# Fitting a minibinder to small nuclear ribonucleoprotein F

A tryptophan on one strand of small nuclear ribonucleoprotein F offers a binder a broad aromatic surface. Our 71-residue minibinder starts out paired with that strand, and also reaches a nearby helix and the target's N-terminal loop. All structures and outcomes here are computed predictions, plausible but not measured.

Target: MSFVPVNPKPFLQGLIGKPVLVRLKWGQEYKGTLQSVDSYMNLQLLNAEELVDGVKTGDLGEILIRCNNVLWVGESTV

Starting binder: GYLLFPIPLPDEDEPVYIYRFIDEDDIKPGKDQTWVVPPFREKNGRRYRATLTIDKDLTVIKTDAERLPPQ

Predicted starting complex, target first:
Amino acid sequence: MSFVPVNPKPFLQGLIGKPVLVRLKWGQEYKGTLQSVDSYMNLQLLNAEELVDGVKTGDLGEILIRCNNVLWVGESTV
Amino acid sequence: GYLLFPIPLPDEDEPVYIYRFIDEDDIKPGKDQTWVVPPFREKNGRRYRATLTIDKDLTVIKTDAERLPPQ
């Protein structure tokens, strides 16, 4: 079974307005609404929550995640 | 720049995907390369780990996603 990589900017732009889960290389996860993706692929999240090992550790509100810190992203659907 | 590689996770009902960020500059030409996703917990409470193997044409030739036992 083979897949090709997706073009990151159009894919991420398609997630704008949707809830996402963003895992950093360093172990933290952030769940929030994807508000914007800039030209450097930095991700702006609204109503962001921090999770460590699946456990909520805080509410951060609006945050900007630099793409070089991101390990993976997923759509956080119900 | 970065590329996003889809990784399907095993699930009982329908596939769940995460998208692994890989900097193109870190991909070495000429050989298949395996990238690790360390243990993580998805929204459903299940723990997973995964690997992703990419060929020289940036095609995913293998994904190994494994559900881990509860801690």

Each mutant makes one or more swaps in the binder that is currently the running best.

## 1. D11S, R20L and T63S

Binder R20 rests against target L71, while D11 and T63 have no steady partners. Versus the starting design, this mutant is probably the stronger binder, and it becomes the running best.

L20 keeps the L71 contact, and S63 reaches target F3. Leucine plausibly suits its nonpolar neighbor better than arginine does, though no swap can be credited alone.

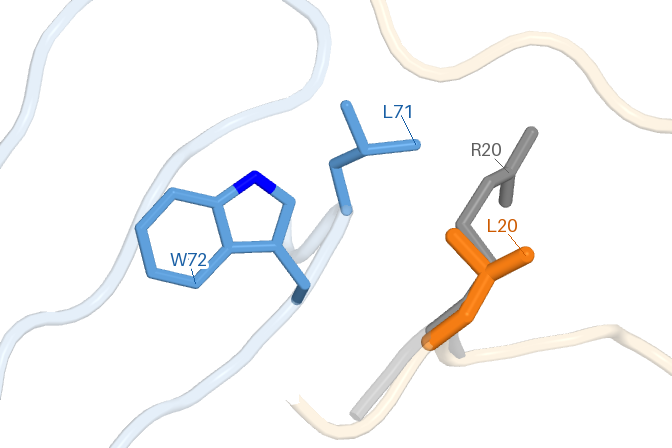
R20L beside target L71 and W72, with the old side chain gray, the new one orange and target residues blue. The close-ups each come from a single predicted structure, whose polar contacts are dashed; some don't hold up in repeat predictions, and the text doesn't count them.

## 2. F5W, K43V and V60L

Binder F5 touches target P5, V60 pairs with target F3, and K43 lies along target S76 to V78. Under these swaps, predicted affinity moves downward.

W5 adds target V4 and L60 keeps its contacts. V43 meets target L21 and S76 but loses a hydrogen bond to V78, which may outweigh any gain.

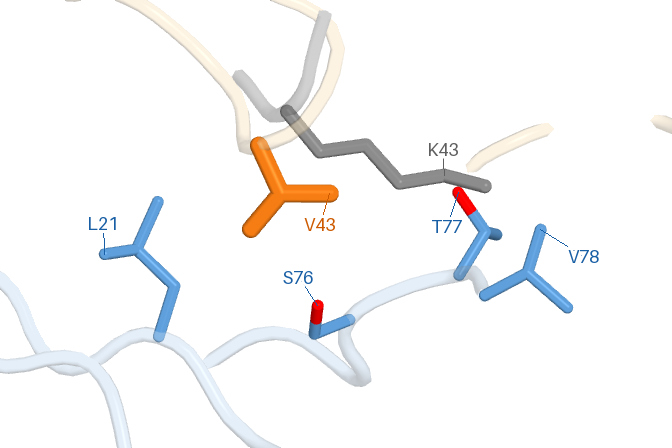
K43V with target L21, S76, T77 and V78.

## 3. Y2D, Y19F and L58N

Binder Y2 covers target M41 and C67, Y19 meets target F11 and V73, and L58 grazes target P5. The expected effect on affinity is severely detrimental.

No reliable bound structure emerges. Putting a charged aspartate against two nonpolar, sulfur-bearing side chains is one possible cause.

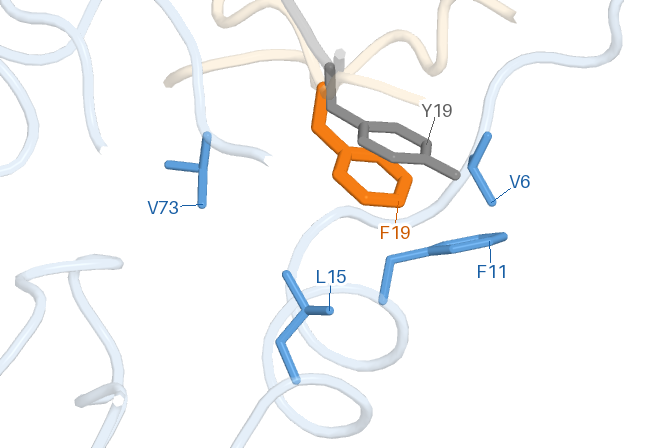
Y19F with target V6, F11, L15 and V73.

## 4. F21L

Binder F21 nestles among target L12, M41, C67, V70, L71 and V73. Here is the prediction for F21L: binding is down.

Leucine keeps the backbone hydrogen bond to L71 but packs against only M41 and V70. With the binder otherwise unchanged, it probably underfills this hydrophobic patch.

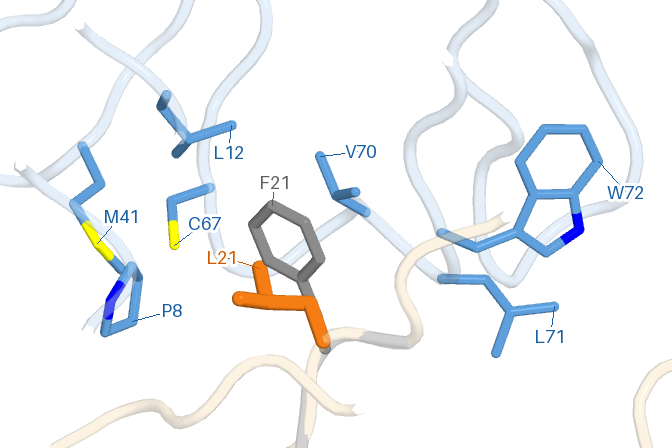
F21L among target L12, M41, C67 and V70.

## 5. P6S, F40I and E42D

Binder F40 leans on target W72, P6 skims target V4 and V6, and E42 has no steady contact. This mutant is predicted to reduce binding sharply.

It cannot be placed on the target with confidence. Losing the aromatic ring beside W72 is a reasonable suspect, though the swaps are not separated here.

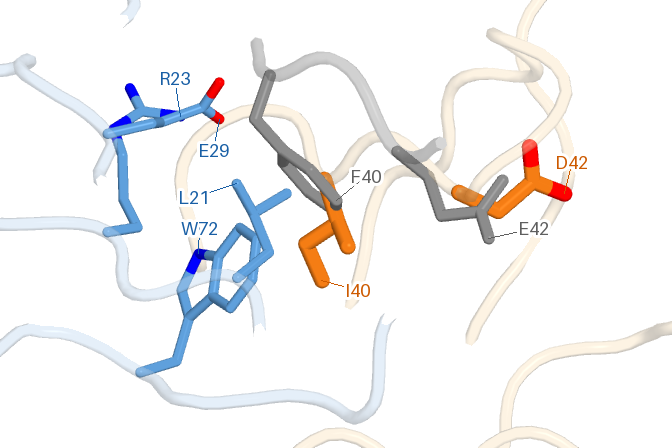
F40I and E42D with target L21, R23, E29 and W72.

## 6. F21Y, T59S and Q71Y

Binder F21 fills the patch around target M41, T59 brushes target F3, and Q71 has no lasting partner. Versus the running best, this mutant is probably the weaker binder.

Y21 hydrogen-bonds to the M41 backbone but leaves target L12, and binder L3 loses target P5. The new bond may not repay the cost of burying a hydroxyl.

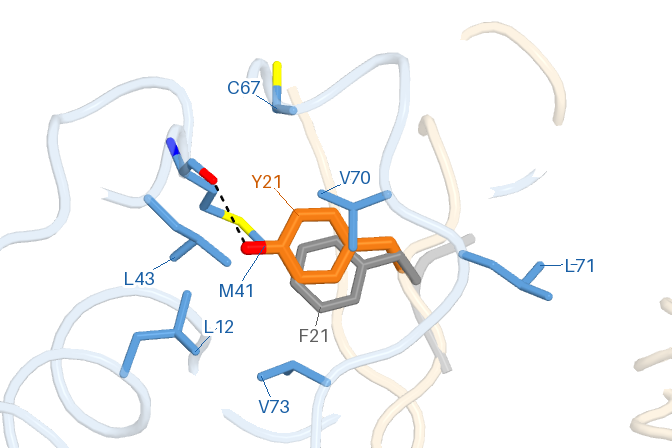
F21Y among target L12, M41, C67 and V73.

## 7. L58P

Binder L58 sits in a loop, just within reach of target P5. Under L58P, computed affinity hardly moves, and the running best stays.

Proline makes the same glancing contact, so this side chain probably contributes little.

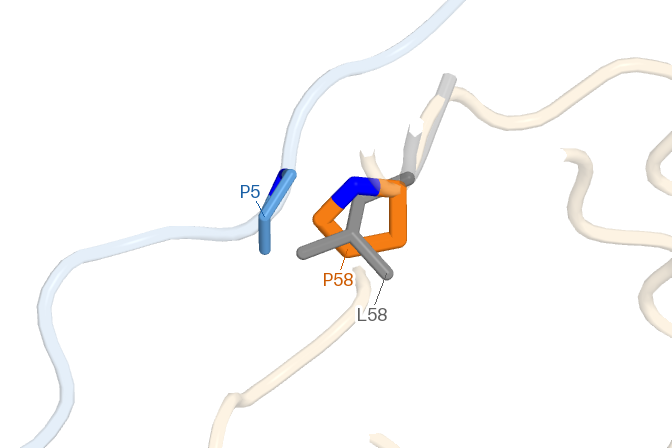
L58P beside target P5.

## 8. L20F

Binder L20 lies against target L71, where the two proteins' strands pair. The predicted effect of L20F is strongly detrimental.

There is no trustworthy complex to inspect. Both arginine and leucine fit here, which suggests that a rigid ring is too wide.

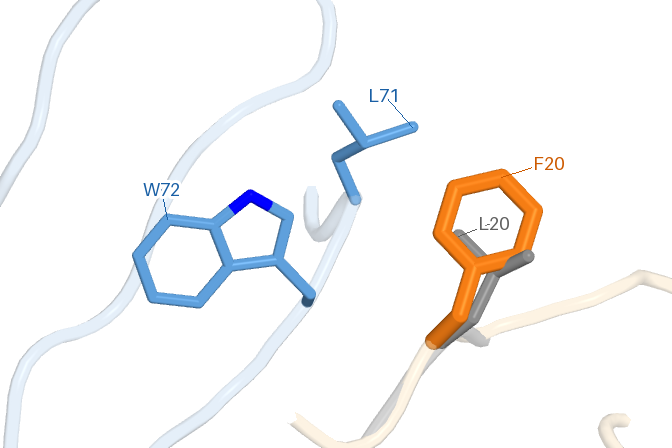
L20F beside target L71 and W72.

## 9. P39L

The backbone of binder P39 hydrogen-bonds to target R23. The call for P39L is that modelled binding is far down.

The bound arrangement becomes uncertain. Proline restricts its backbone, and may be what holds this loop in shape for R23.

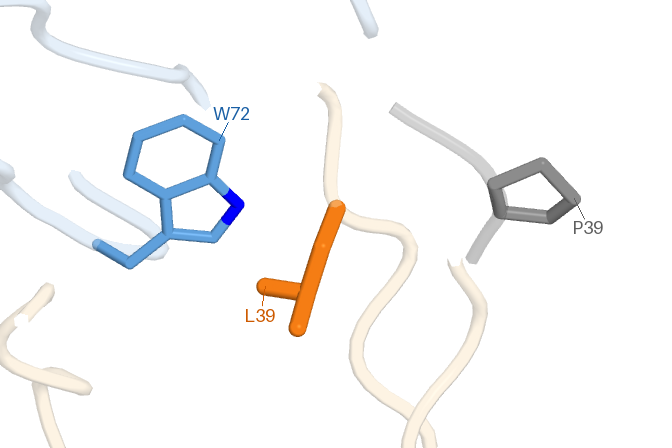
P39L laid onto the earlier design's pose, near target W72.

## 10. L4M, F21L and K62T

Binder L4 touches target V6, P8, F11 and L12, F21 occupies the M41 patch, and K62 has no steady contact. Relative to the running best, this mutant is expected to improve binding, so all three swaps carry forward.

M4 keeps the old contacts, L21 touches target P8, M41 and V70, and binder K43 gains a salt bridge to target E75. Since F21L alone was unfavorable, context matters: flexible methionine may help the smaller leucine settle, though K62T could also contribute.

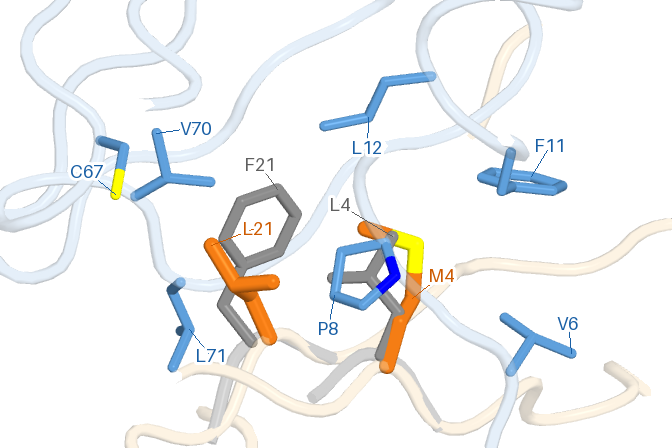
F21L and L4M with target V6, P8, F11, L12 and V70.

## 11. F40Y

Binder F40 sits against target W72. The F40Y mutant is probably a weaker binder than the running best.

Y40 still meets W72, but contacts shift elsewhere and the salt bridge to target E75 disappears. Accommodating the hydroxyl may nudge this binder strand.

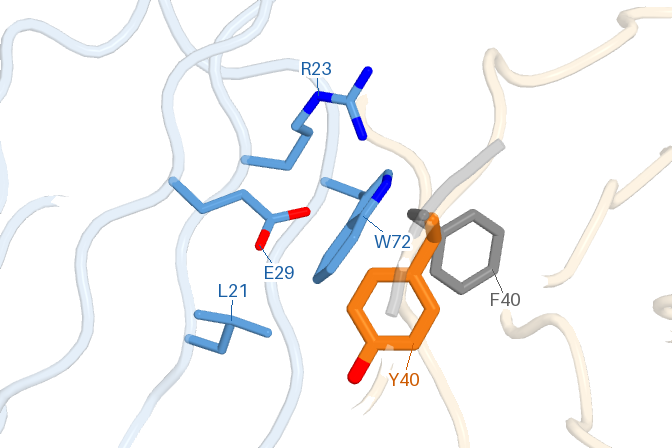
F40Y with target L21, R23, E29 and W72.

## 12. M4Y

Binder M4 pairs with the backbone of target V6 and fits against helix residues P8, F11 and L12. Under M4Y, predicted affinity falls steeply.

No dependable placement is found. A space that accepts leucine or methionine is probably too tight for tyrosine's polar-tipped ring.

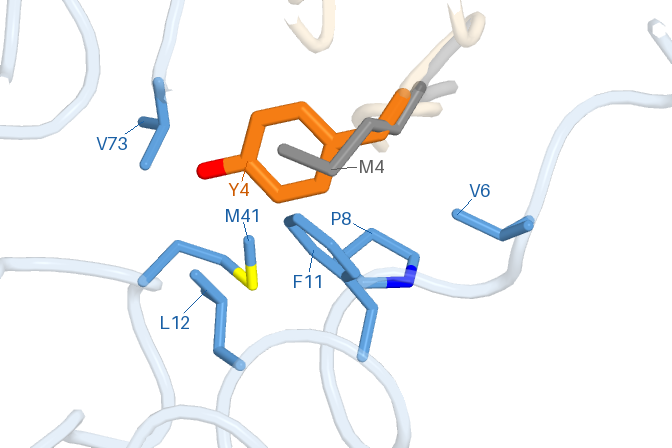
M4Y among target V6, P8, F11 and L12.

## 13. E42D

Binder E42 makes no steady contact with the target. The expected effect of E42D on affinity is beneficial, and the swap is kept.

D42 only grazes target V78, while binder K43 loses target E75 and S76, so the contacts do not explain the gain. The result does suggest that P6S or F40I drove the loss in mutant 5.

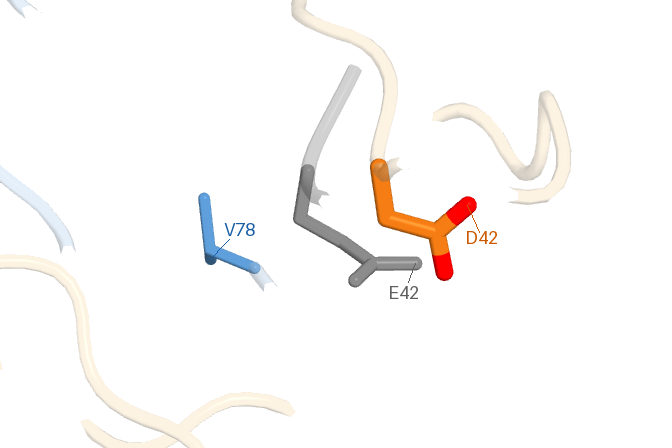
E42D near target V78.

## 14. V60N

Binder V60 touches target F3, and its backbone hydrogen-bonds to target S2. The prediction for V60N is that binding is up, making this the running best.

N60 has no steady contact, but binder I61 takes over F3, Y17 reaches target M1, and M4 trades packing against target V6 for V73. The benefit may come from this rearrangement around the target's N-terminus.

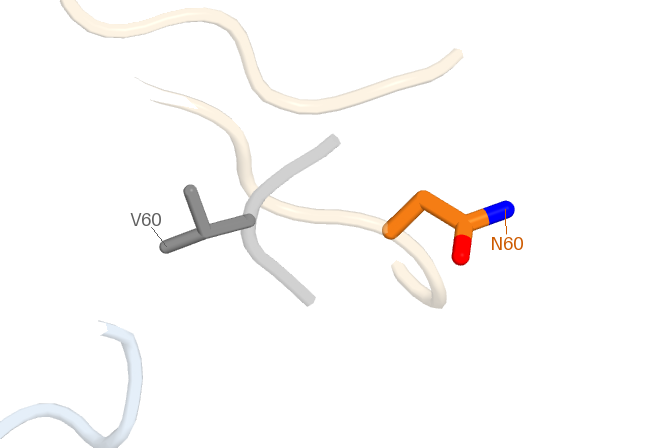
V60N, with the old binder laid onto the new pose and no target residue close enough to draw.

## 15. Y17F

Binder Y17 rests on target M1. Y17F is predicted to do essentially nothing to binding, so tyrosine stays.

F17 leaves M1 and lightly brushes target G74 and V78. Neither the hydroxyl nor the M1 contact seems essential.

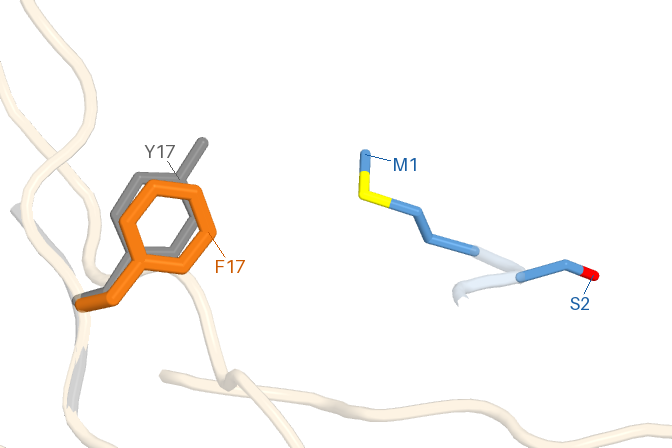
Y17F near target M1 and S2.

## 16. L21I, V37Q and F40Y

Binder L21 contacts target P8, M41 and V70, while F40 presses on target W72 and V37 skims it. Versus the running best, this mutant is probably a much weaker binder.

Its position on the target is unresolved. F40Y was already unfavorable alone, and isoleucine's branch near the backbone or glutamine's polarity may add to the cost.

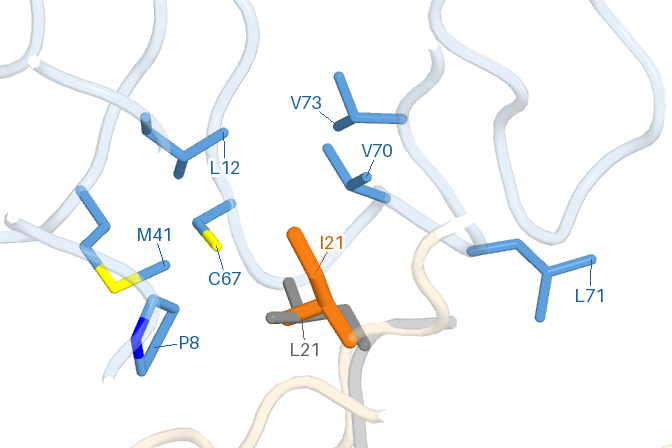
L21I among target P8, L12, M41 and V70.

## 17. F5Y, P38H and K43R

Binder F5 meets target P5, P38 grazes target R23 and L71, and K43 touches target T77. Under these swaps, computed affinity drops a long way.

Y5 and R43 keep their partners, R43 adds a backbone hydrogen bond with target V78, and H38 still grazes R23. These modest changes leave so large a loss unexplained.

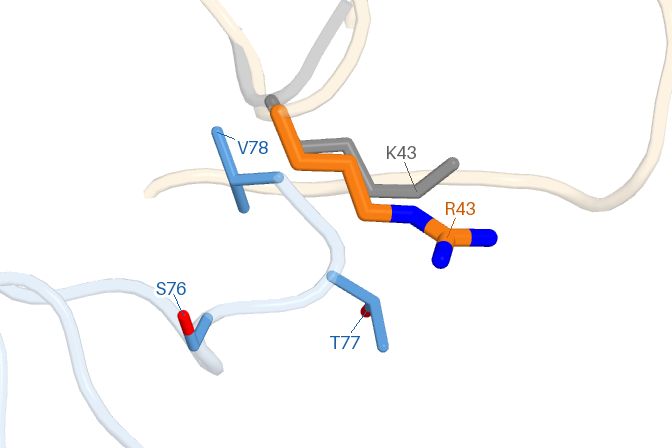
K43R beside target S76, T77 and V78.

## What this target wants

The overall best is mutant 14, predicted to bind far better than the start. It carries L4M, D11S, R20L, F21L, E42D, V60N, K62T and T63S.

Final binder: GYLMFPIPLPSEDEPVYIYLLIDEDDIKPGKDQTWVVPPFRDKNGRRYRATLTIDKDLTNITSDAERLPPQ

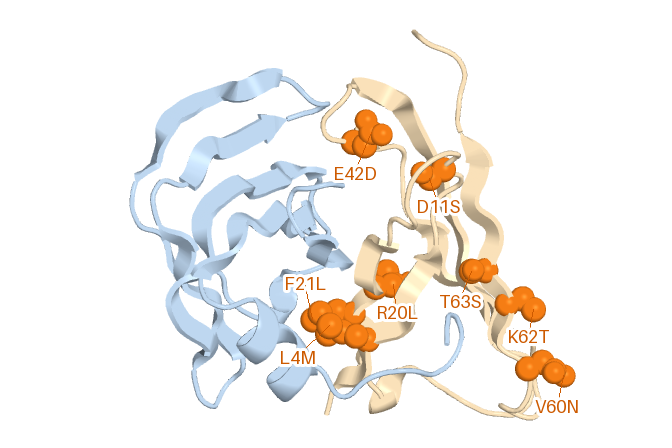
The final complex, with the target pale blue, the binder pale orange and side chains that differ from the start as orange spheres.

The predictions favor backbone pairing surrounded by well-fitted hydrophobic side chains. Binder positions 4, 19 and 21 hydrogen-bond to target V6, V73 and L71, respectively. Methionine at 4 and leucine at 21 do well together beside the target helix, and leucine at 20 suits target L71. The best design also keeps aromatic rings at binder Y2, Y19 and F40, against target M41, F11 and W72 in turn, with proline at 39 beside target R23.

At the edges, the predictions prefer aspartate at binder position 42 and asparagine at 60, and tolerate the swaps tried at 17 and 58 when made alone. They disfavor rings at 4 and 20, leucine at 39 and a hydroxyl at 40. With less certainty, because other swaps came along, they also argue against a charge at 2 or a hydroxyl at 21.